Engineer: The target is the UPAR/Ly6 domain of mouse phospholipase A2 inhibitor and Ly6/PLAUR domain-containing protein: LTCEVCKGSGHTCSGKMKTCEDGKDACVVLVSESSTKGRKSVNTFKACMKYKDCYSGFVSTTMTPSDYMVSNAHCCQSDGCNSGSVPPPLN

The starting binder is a nanobody: QWQLVESGGGLVQAGGSLRLSCTASGFSGFLLRAGWYRQTAGNEREWVAFINLGGNTNYADSVKGRFTISRDNAKNTVYLQMNSLKPEDTAVYYCAAVSLATGRKSWGQGTPVTVSS

Folding the sequences together gives this model.
Amino acid sequence: LTCEVCKGSGHTCSGKMKTCEDGKDACVVLVSESSTKGRKSVNTFKACMKYKDCYSGFVSTTMTPSDYMVSNAHCCQSDGCNSGSVPPPLN
Amino acid sequence: QWQLVESGGGLVQAGGSLRLSCTASGFSGFLLRAGWYRQTAGNEREWVAFINLGGNTNYADSVKGRFTISRDNAKNTVYLQMNSLKPEDTAVYYCAAVSLATGRKSWGQGTPVTVSS
Repeated sequence: LTCEVCKGSGHTCSGKMKTCEDGKDACVVLVSESSTKGRKSVNTFKACMKYKDCYSGFVSTTMTPSDYMVSNAHCCQSDGCNSGSVPPPLN
Repeated sequence: QWQLVESGGGLVQAGGSLRLSCTASGFSGFLLRAGWYRQTAGNEREWVAFINLGGNTNYADSVKGRFTISRDNAKNTVYLQMNSLKPEDTAVYYCAAVSLATGRKSWGQGTPVTVSS
């Protein structure tokens, strides 16, 4: 299995395609938006991981306007399947 | 099944330092948000600090300027550097995290910290 691997600010990132280590049978693309003390950041991560550890969908914690974390993720099991982006967790 | 494992607690004199670690053992994914809580006997758990996946942090007022939370995503490990420790920092310290695997908060077993006068 090969996956794109990257970390970047914003709603997407680009990186090298990497052959996954044994036991990592999935690719992930994850966009996380967080706010701490009203300071927002958005980050995108792409990696190999174990499919059993990968939840496709929306996750949120702490829901005040100034202090929150939300994410959206897509998990998949074909070569390069994480090369695109996911919708932002907030609009 | 993965789990959170704390380490680094112990006995230290007032004014001293300790570094706590929390590792997501058996986990290959992401800790979306991780943090530390502490509890003294007979009291509710008290929030201490958190760190989001992107690196944003926040602290309880009682520890600001003395404690620093950090993370190593490659190791799925979260650290709490505790400096200028006071006897009132004596507690069992618990790691908590929200993981990509479940989307829910999970807790470690706790590591005791004692600060002597």

How does it sit on the target?

Analyst: All structures and binding effects here are predictions, as none of these binders has been made or assayed. Numbering is sequential along each chain and follows no antibody scheme.

In the binder's CDR1, S28 hydrogen-bonds to target K50 and D53, F30 rests on target L30, F45 and A47, and R33 forms a salt bridge with target D67. In CDR2, F50 also meets D67, while L53 covers target L30 and F45. In CDR3, the backbones of L100 and A101 pair with those of target Y55 and D53, respectively.

Engineer: Each trial starts from the best design so far, the parent. What does F30A+N58Y+L100Y do?

Analyst: It is disfavored by the calculation. No reliable pose emerges, so the new contacts are unknown. In the parent, binder F30 covers a hydrophobic patch, N58 touches target T36 and K37, and L100 lies against target M49 and C54. Removing the F30 ring may leave a gap, but either tyrosine could also be responsible.

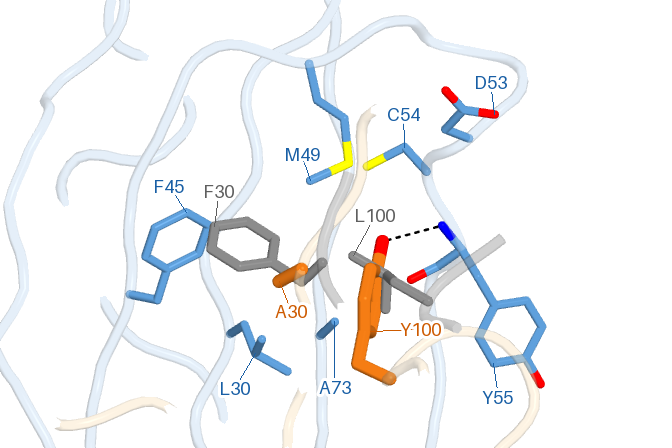
Binder L100Y and F30A near target L30, F45, M49 and Y55, with old side chains gray, new ones orange and target residues blue. The close-ups each come from a single predicted structure, whose polar contacts are dashed; the text counts only contacts that most of the models share.

Engineer: What about R33S alone?

Analyst: The calculation disfavors it. Binder R33 pairs with target D67 and leans on target M69, and serine has neither its charge nor its reach. That is a plausible cause, though the mutant cannot be placed with confidence.

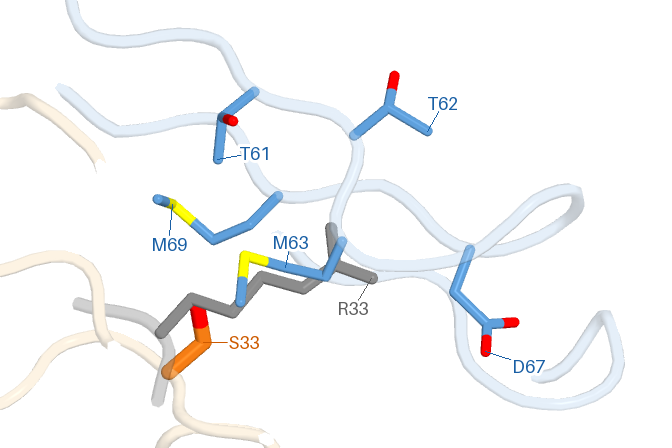
Binder R33S beside target T61, M63, D67 and M69.

Engineer: And R33N?

Analyst: This is also disfavored, again with an uncertain pose. Asparagine can form hydrogen bonds but is short and neutral, which suggests that polarity alone cannot replace arginine in this parent.

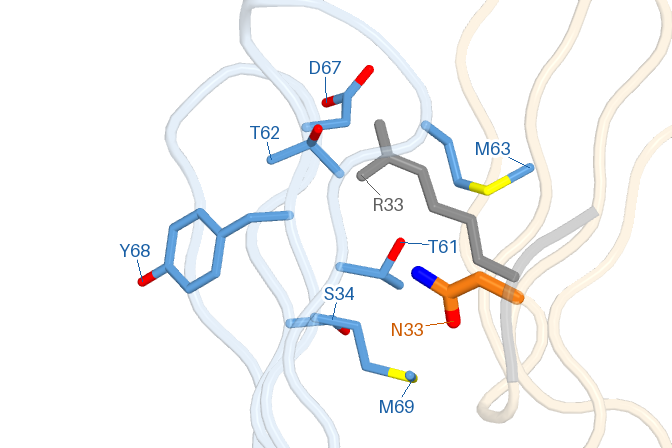
Binder R33N with target T61, D67, Y68 and M69.

Engineer: How does F50H fare?

Analyst: It is strongly favored by the calculation and becomes the parent. Binder F50 simply lies against target D67, whereas histidine hydrogen-bonds to it and touches target M63. A polar ring probably suits the carboxylate better. Binder R33 also gains contact with target T61 and a hydrogen bond to the target Y68 backbone, although binder N56 loses its bond to target S41.

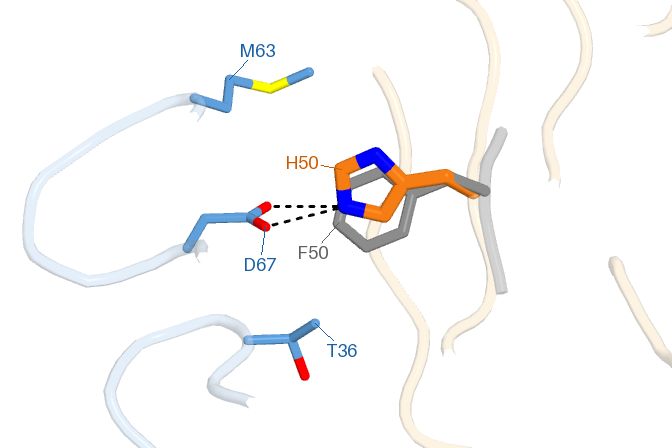
Binder F50H among target T36, M63 and D67.

Engineer: What happens with H50F+N52D+L53F?

Analyst: The calculation strongly disfavors it. Binder D52 adds hydrogen bonds to target S34 and T36, and F53 reaches target N43. However, position 50 gives up its bond to target D67, and binder F30 and L32 both leave target L30. Undoing the histidine probably contributes, given the previous trial, but its share is not isolated.

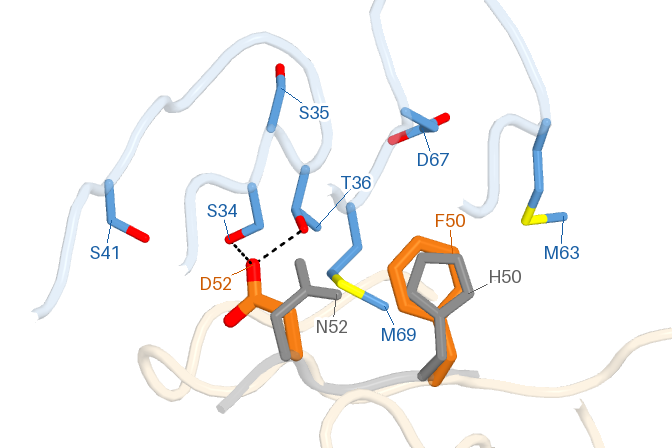
Binder N52D and H50F near target S34, T36, M63 and D67.

Engineer: What about A101M in CDR3?

Analyst: It is disfavored by a wide margin. Methionine still touches target D53, but the backbone hydrogen bond that alanine makes there disappears. Binder R33 also loses its bond to target Y68, and binder F30 leaves target L30. The longer side chain may shift how this parent sits.

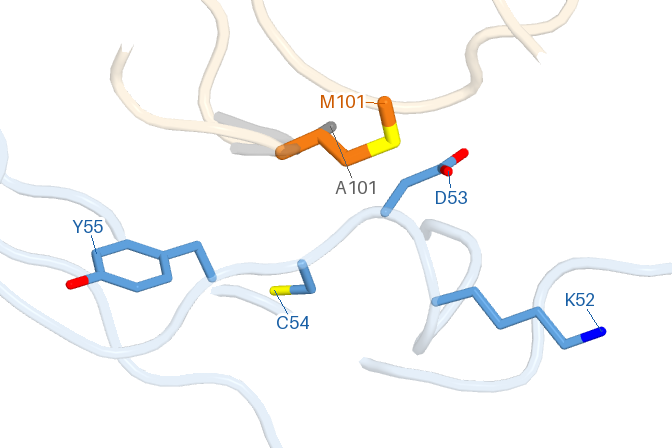
Binder A101M beside target K52, D53, C54 and Y55.

Engineer: And L100M, next door?

Analyst: The calculation is indifferent, so the parent stays. Methionine keeps the contact with target M49 and the backbone bond to target Y55, while losing touch with target C54. Either hydrophobic side chain seems to serve.

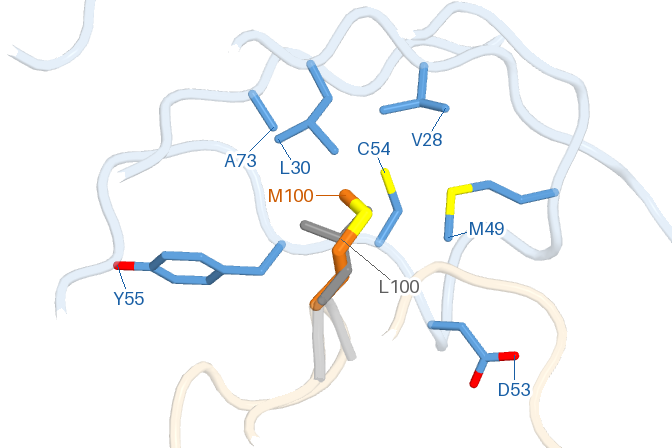
Binder L100M with target M49, C54 and Y55.

Engineer: What does N52F+N58R+L100M give?

Analyst: This set is favored by the calculation, and all three mutations carry forward. Binder N52 touches only target S34, whereas F52 also spreads over target Y68 and M69. Binder R58 turns a hydrogen bond with target D67 into a salt bridge, though it lies near the positive charge of target K37. Meanwhile binder R33 gives up its own bridge to D67 and hydrogen-bonds to target T61. Binder M100 rests against target Y55 without the backbone bond.

Since L100M alone is neutral, the gain probably involves the added aromatic packing, the new arginine or both.

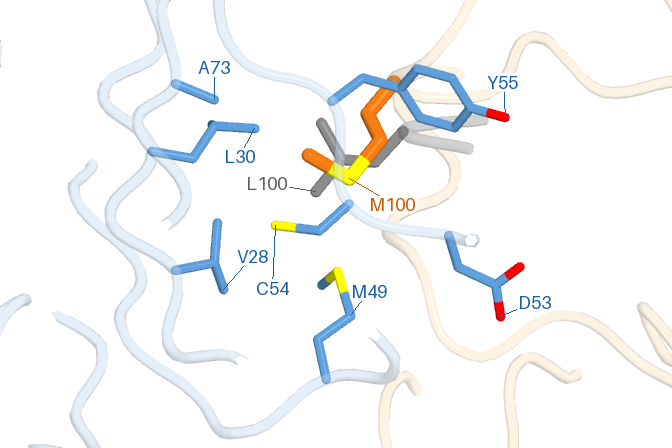
Binder L100M among target V28, M49, C54 and Y55.

Engineer: How about F52Y+L53I+M100L?

Analyst: That combination is disfavored. Binder Y52 adds a hydrogen bond to target D67, and L100 recovers the backbone bond to target Y55. Against that, I53 loses leucine's contact with target M69, and binder R33 loses its bond to target T61. Isoleucine branches closer to the backbone and may fit less well, but the contacts single out no cause.

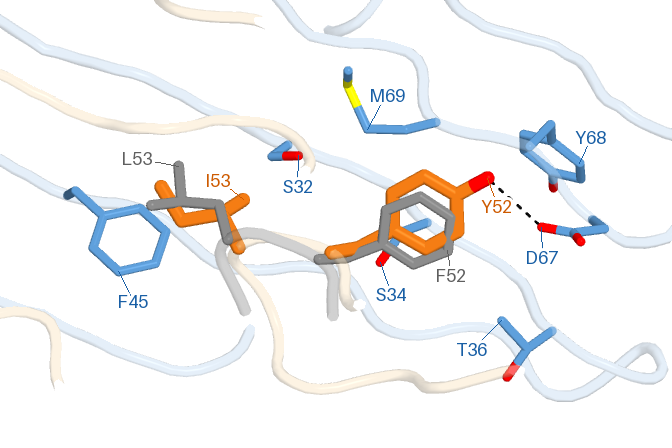
Binder F52Y and L53I near target F45, D67, Y68 and M69.

Engineer: What comes of G54D+V98I+T102G?

Analyst: The calculation favors it, making it the new parent. Binder G54 only grazes the target, while aspartate hydrogen-bonds to target S34 and lies against target N43 and M69. Binder I98 touches target T61 as valine does, and position 102 stays at the fringe, near target V59. Binder N56 loses its bonds to target S34 and T36. The aspartate offers the most visible explanation, though no trial separates it from its companions.

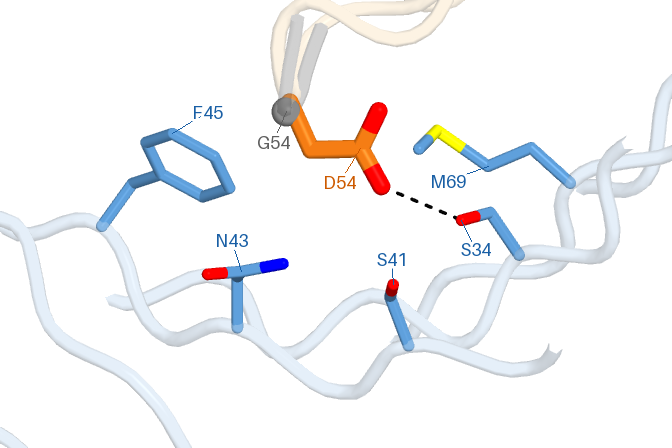
Binder G54D beside target S34, N43 and M69.

Engineer: And S28T+R33A+A101K?

Analyst: It is neither favored nor disfavored, and the parent stands. Binder T28 preserves serine's hydrogen bonds and adds contact with target K24 and M49, while K101 bonds to the backbone of target K52. Binder A33 loses the bond to target T61 but still touches target M63. Gains may offset a loss, or R33 may matter less now that binder R58 pairs with target D67.

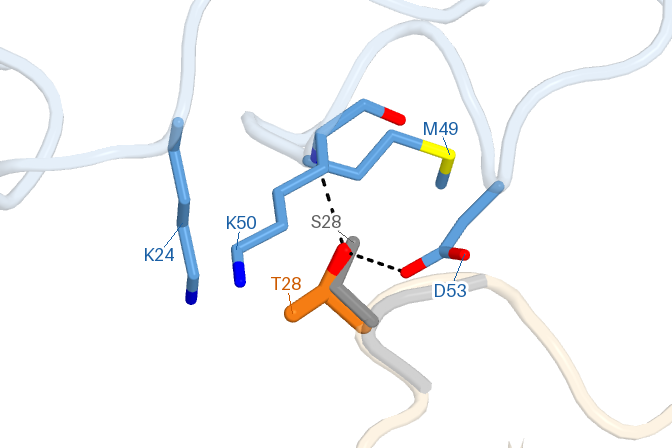
Binder S28T with target K24, M49, K50 and D53.

Engineer: What about F30I+R33A+L53I?

Analyst: It is heavily disfavored by the calculation. Binder I30 no longer reaches target V28 and L30, I53 leaves target F45, and A33 lacks the bond to target T61. Nearby, binder F27 parts from target D53, and binder S28 loses hydrogen bonds to target K50 and D53. Because R33A also appears in the preceding neutral trial, suspicion falls on the isoleucines, which may cover the hydrophobic patch poorly.

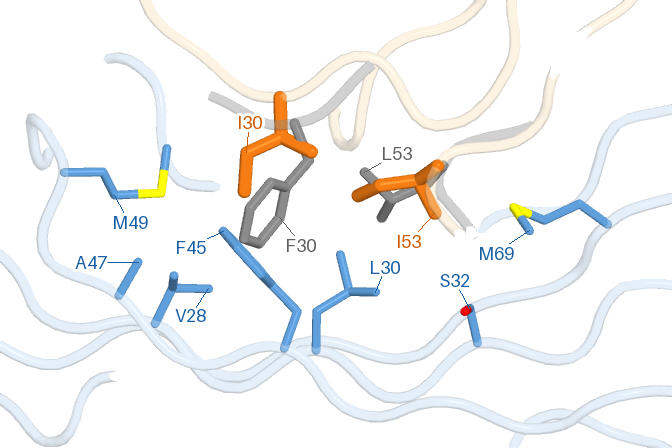
Binder F30I and L53I near target V28, L30, F45 and M69.

Engineer: What does R58Y do by itself?

Analyst: It comes out about level with the parent and is not kept. Tyrosine stays against target K37 and D67 but leaves target T36. It gives up the salt bridge and also removes the like charge near K37, while binder H50 regains a hydrogen bond to D67. These effects may roughly cancel.

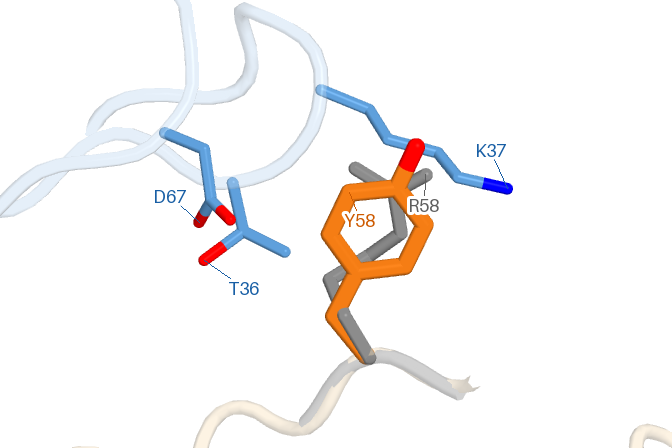
Binder R58Y beside target T36, K37 and D67.

Engineer: How does F27R+G29N+R33P fare?

Analyst: The calculation strongly disfavors it and yields no dependable pose. In the parent, binder F27 rests on target D53, G29 skims target M49 and D53, and R33 bonds to target T61. Replacing a glycine and introducing a proline both restrict the backbone, so CDR1 may be distorted, but there are no new contacts to confirm that.

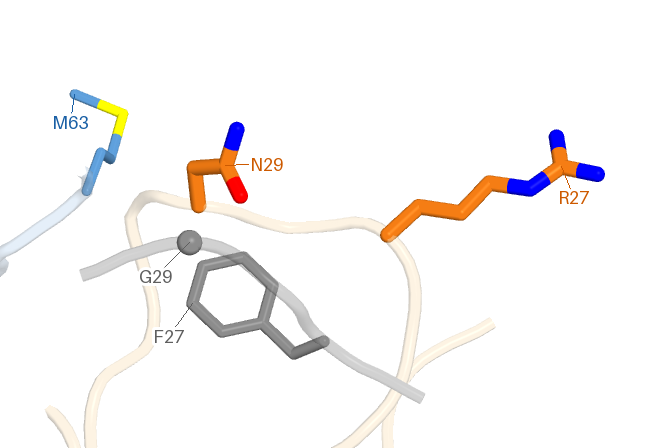
Binder G29N and F27R with target M63, the old binder laid onto the new pose.

Engineer: And A101K alone?

Analyst: The calculation has no clear preference, so alanine stays. Lysine keeps the contact with target Y55, touches target D53 and bonds to the target K52 backbone, while binder M100 loses touch with Y55. Length alone therefore cannot explain the A101M result. That mutation breaks a backbone bond to D53 which the present parent already lacks, and this may account for the difference.

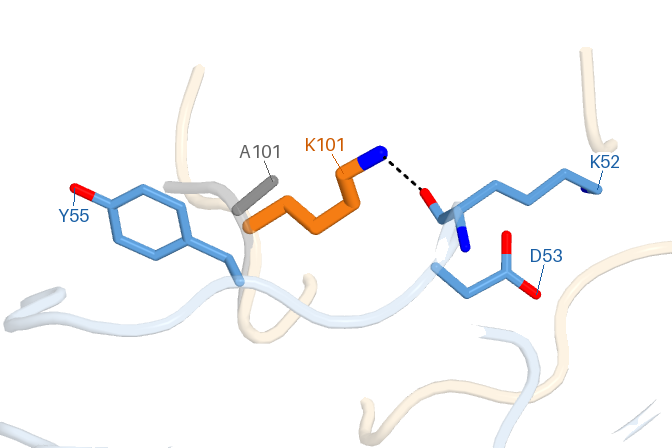
Binder A101K near target K52, D53 and Y55.

Engineer: Which design is best overall?

Analyst: The one carrying F50H+N52F+G54D+N58R+V98I+L100M+T102G, which is strongly favored over the start and has a confidently predicted interface. Its sequence is: QWQLVESGGGLVQAGGSLRLSCTASGFSGFLLRAGWYRQTAGNEREWVAHIFLDGNTRYADSVKGRFTISRDNAKNTVYLQMNSLKPEDTAVYYCAAISMAGGRKSWGQGTPVTVSS

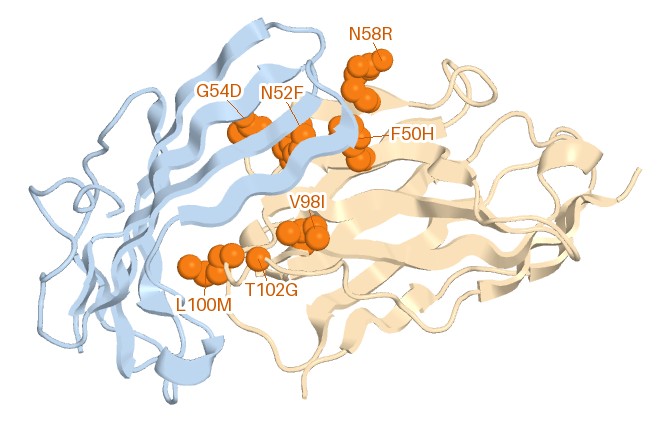
The final complex, with the target pale blue, the binder pale orange and side chains that differ from the start as orange spheres.

Engineer: So what does this target want from a binder?

Analyst: The predictions favor hydrophobic cover over target V28, L30, F45, M49 and M69, supplied by binder F30, L32, F52 and L53, with methionine or leucine at 100. A small hydroxyl side chain at binder 28 maintains the hydrogen bonds to target K50 and D53.

Near target M63 and D67, they prefer histidine to phenylalanine at binder 50, the only gain traced to a single mutation. Arginine and tyrosine do about equally well at 58. Phenylalanine at 52 and an aspartate at 54 that reaches target S34 each have support only as part of a favored set.

The predictions argue against shortening binder R33 while it supplies the only salt bridge to target D67, and against methionine at 101 where that backbone pairs with target D53. They also disfavor the combinations that shrink binder F30, replace L53 or rework CDR1 with a proline. Extra hydrogen bonds do not ensure better predicted binding, especially when hydrophobic contacts are lost alongside them.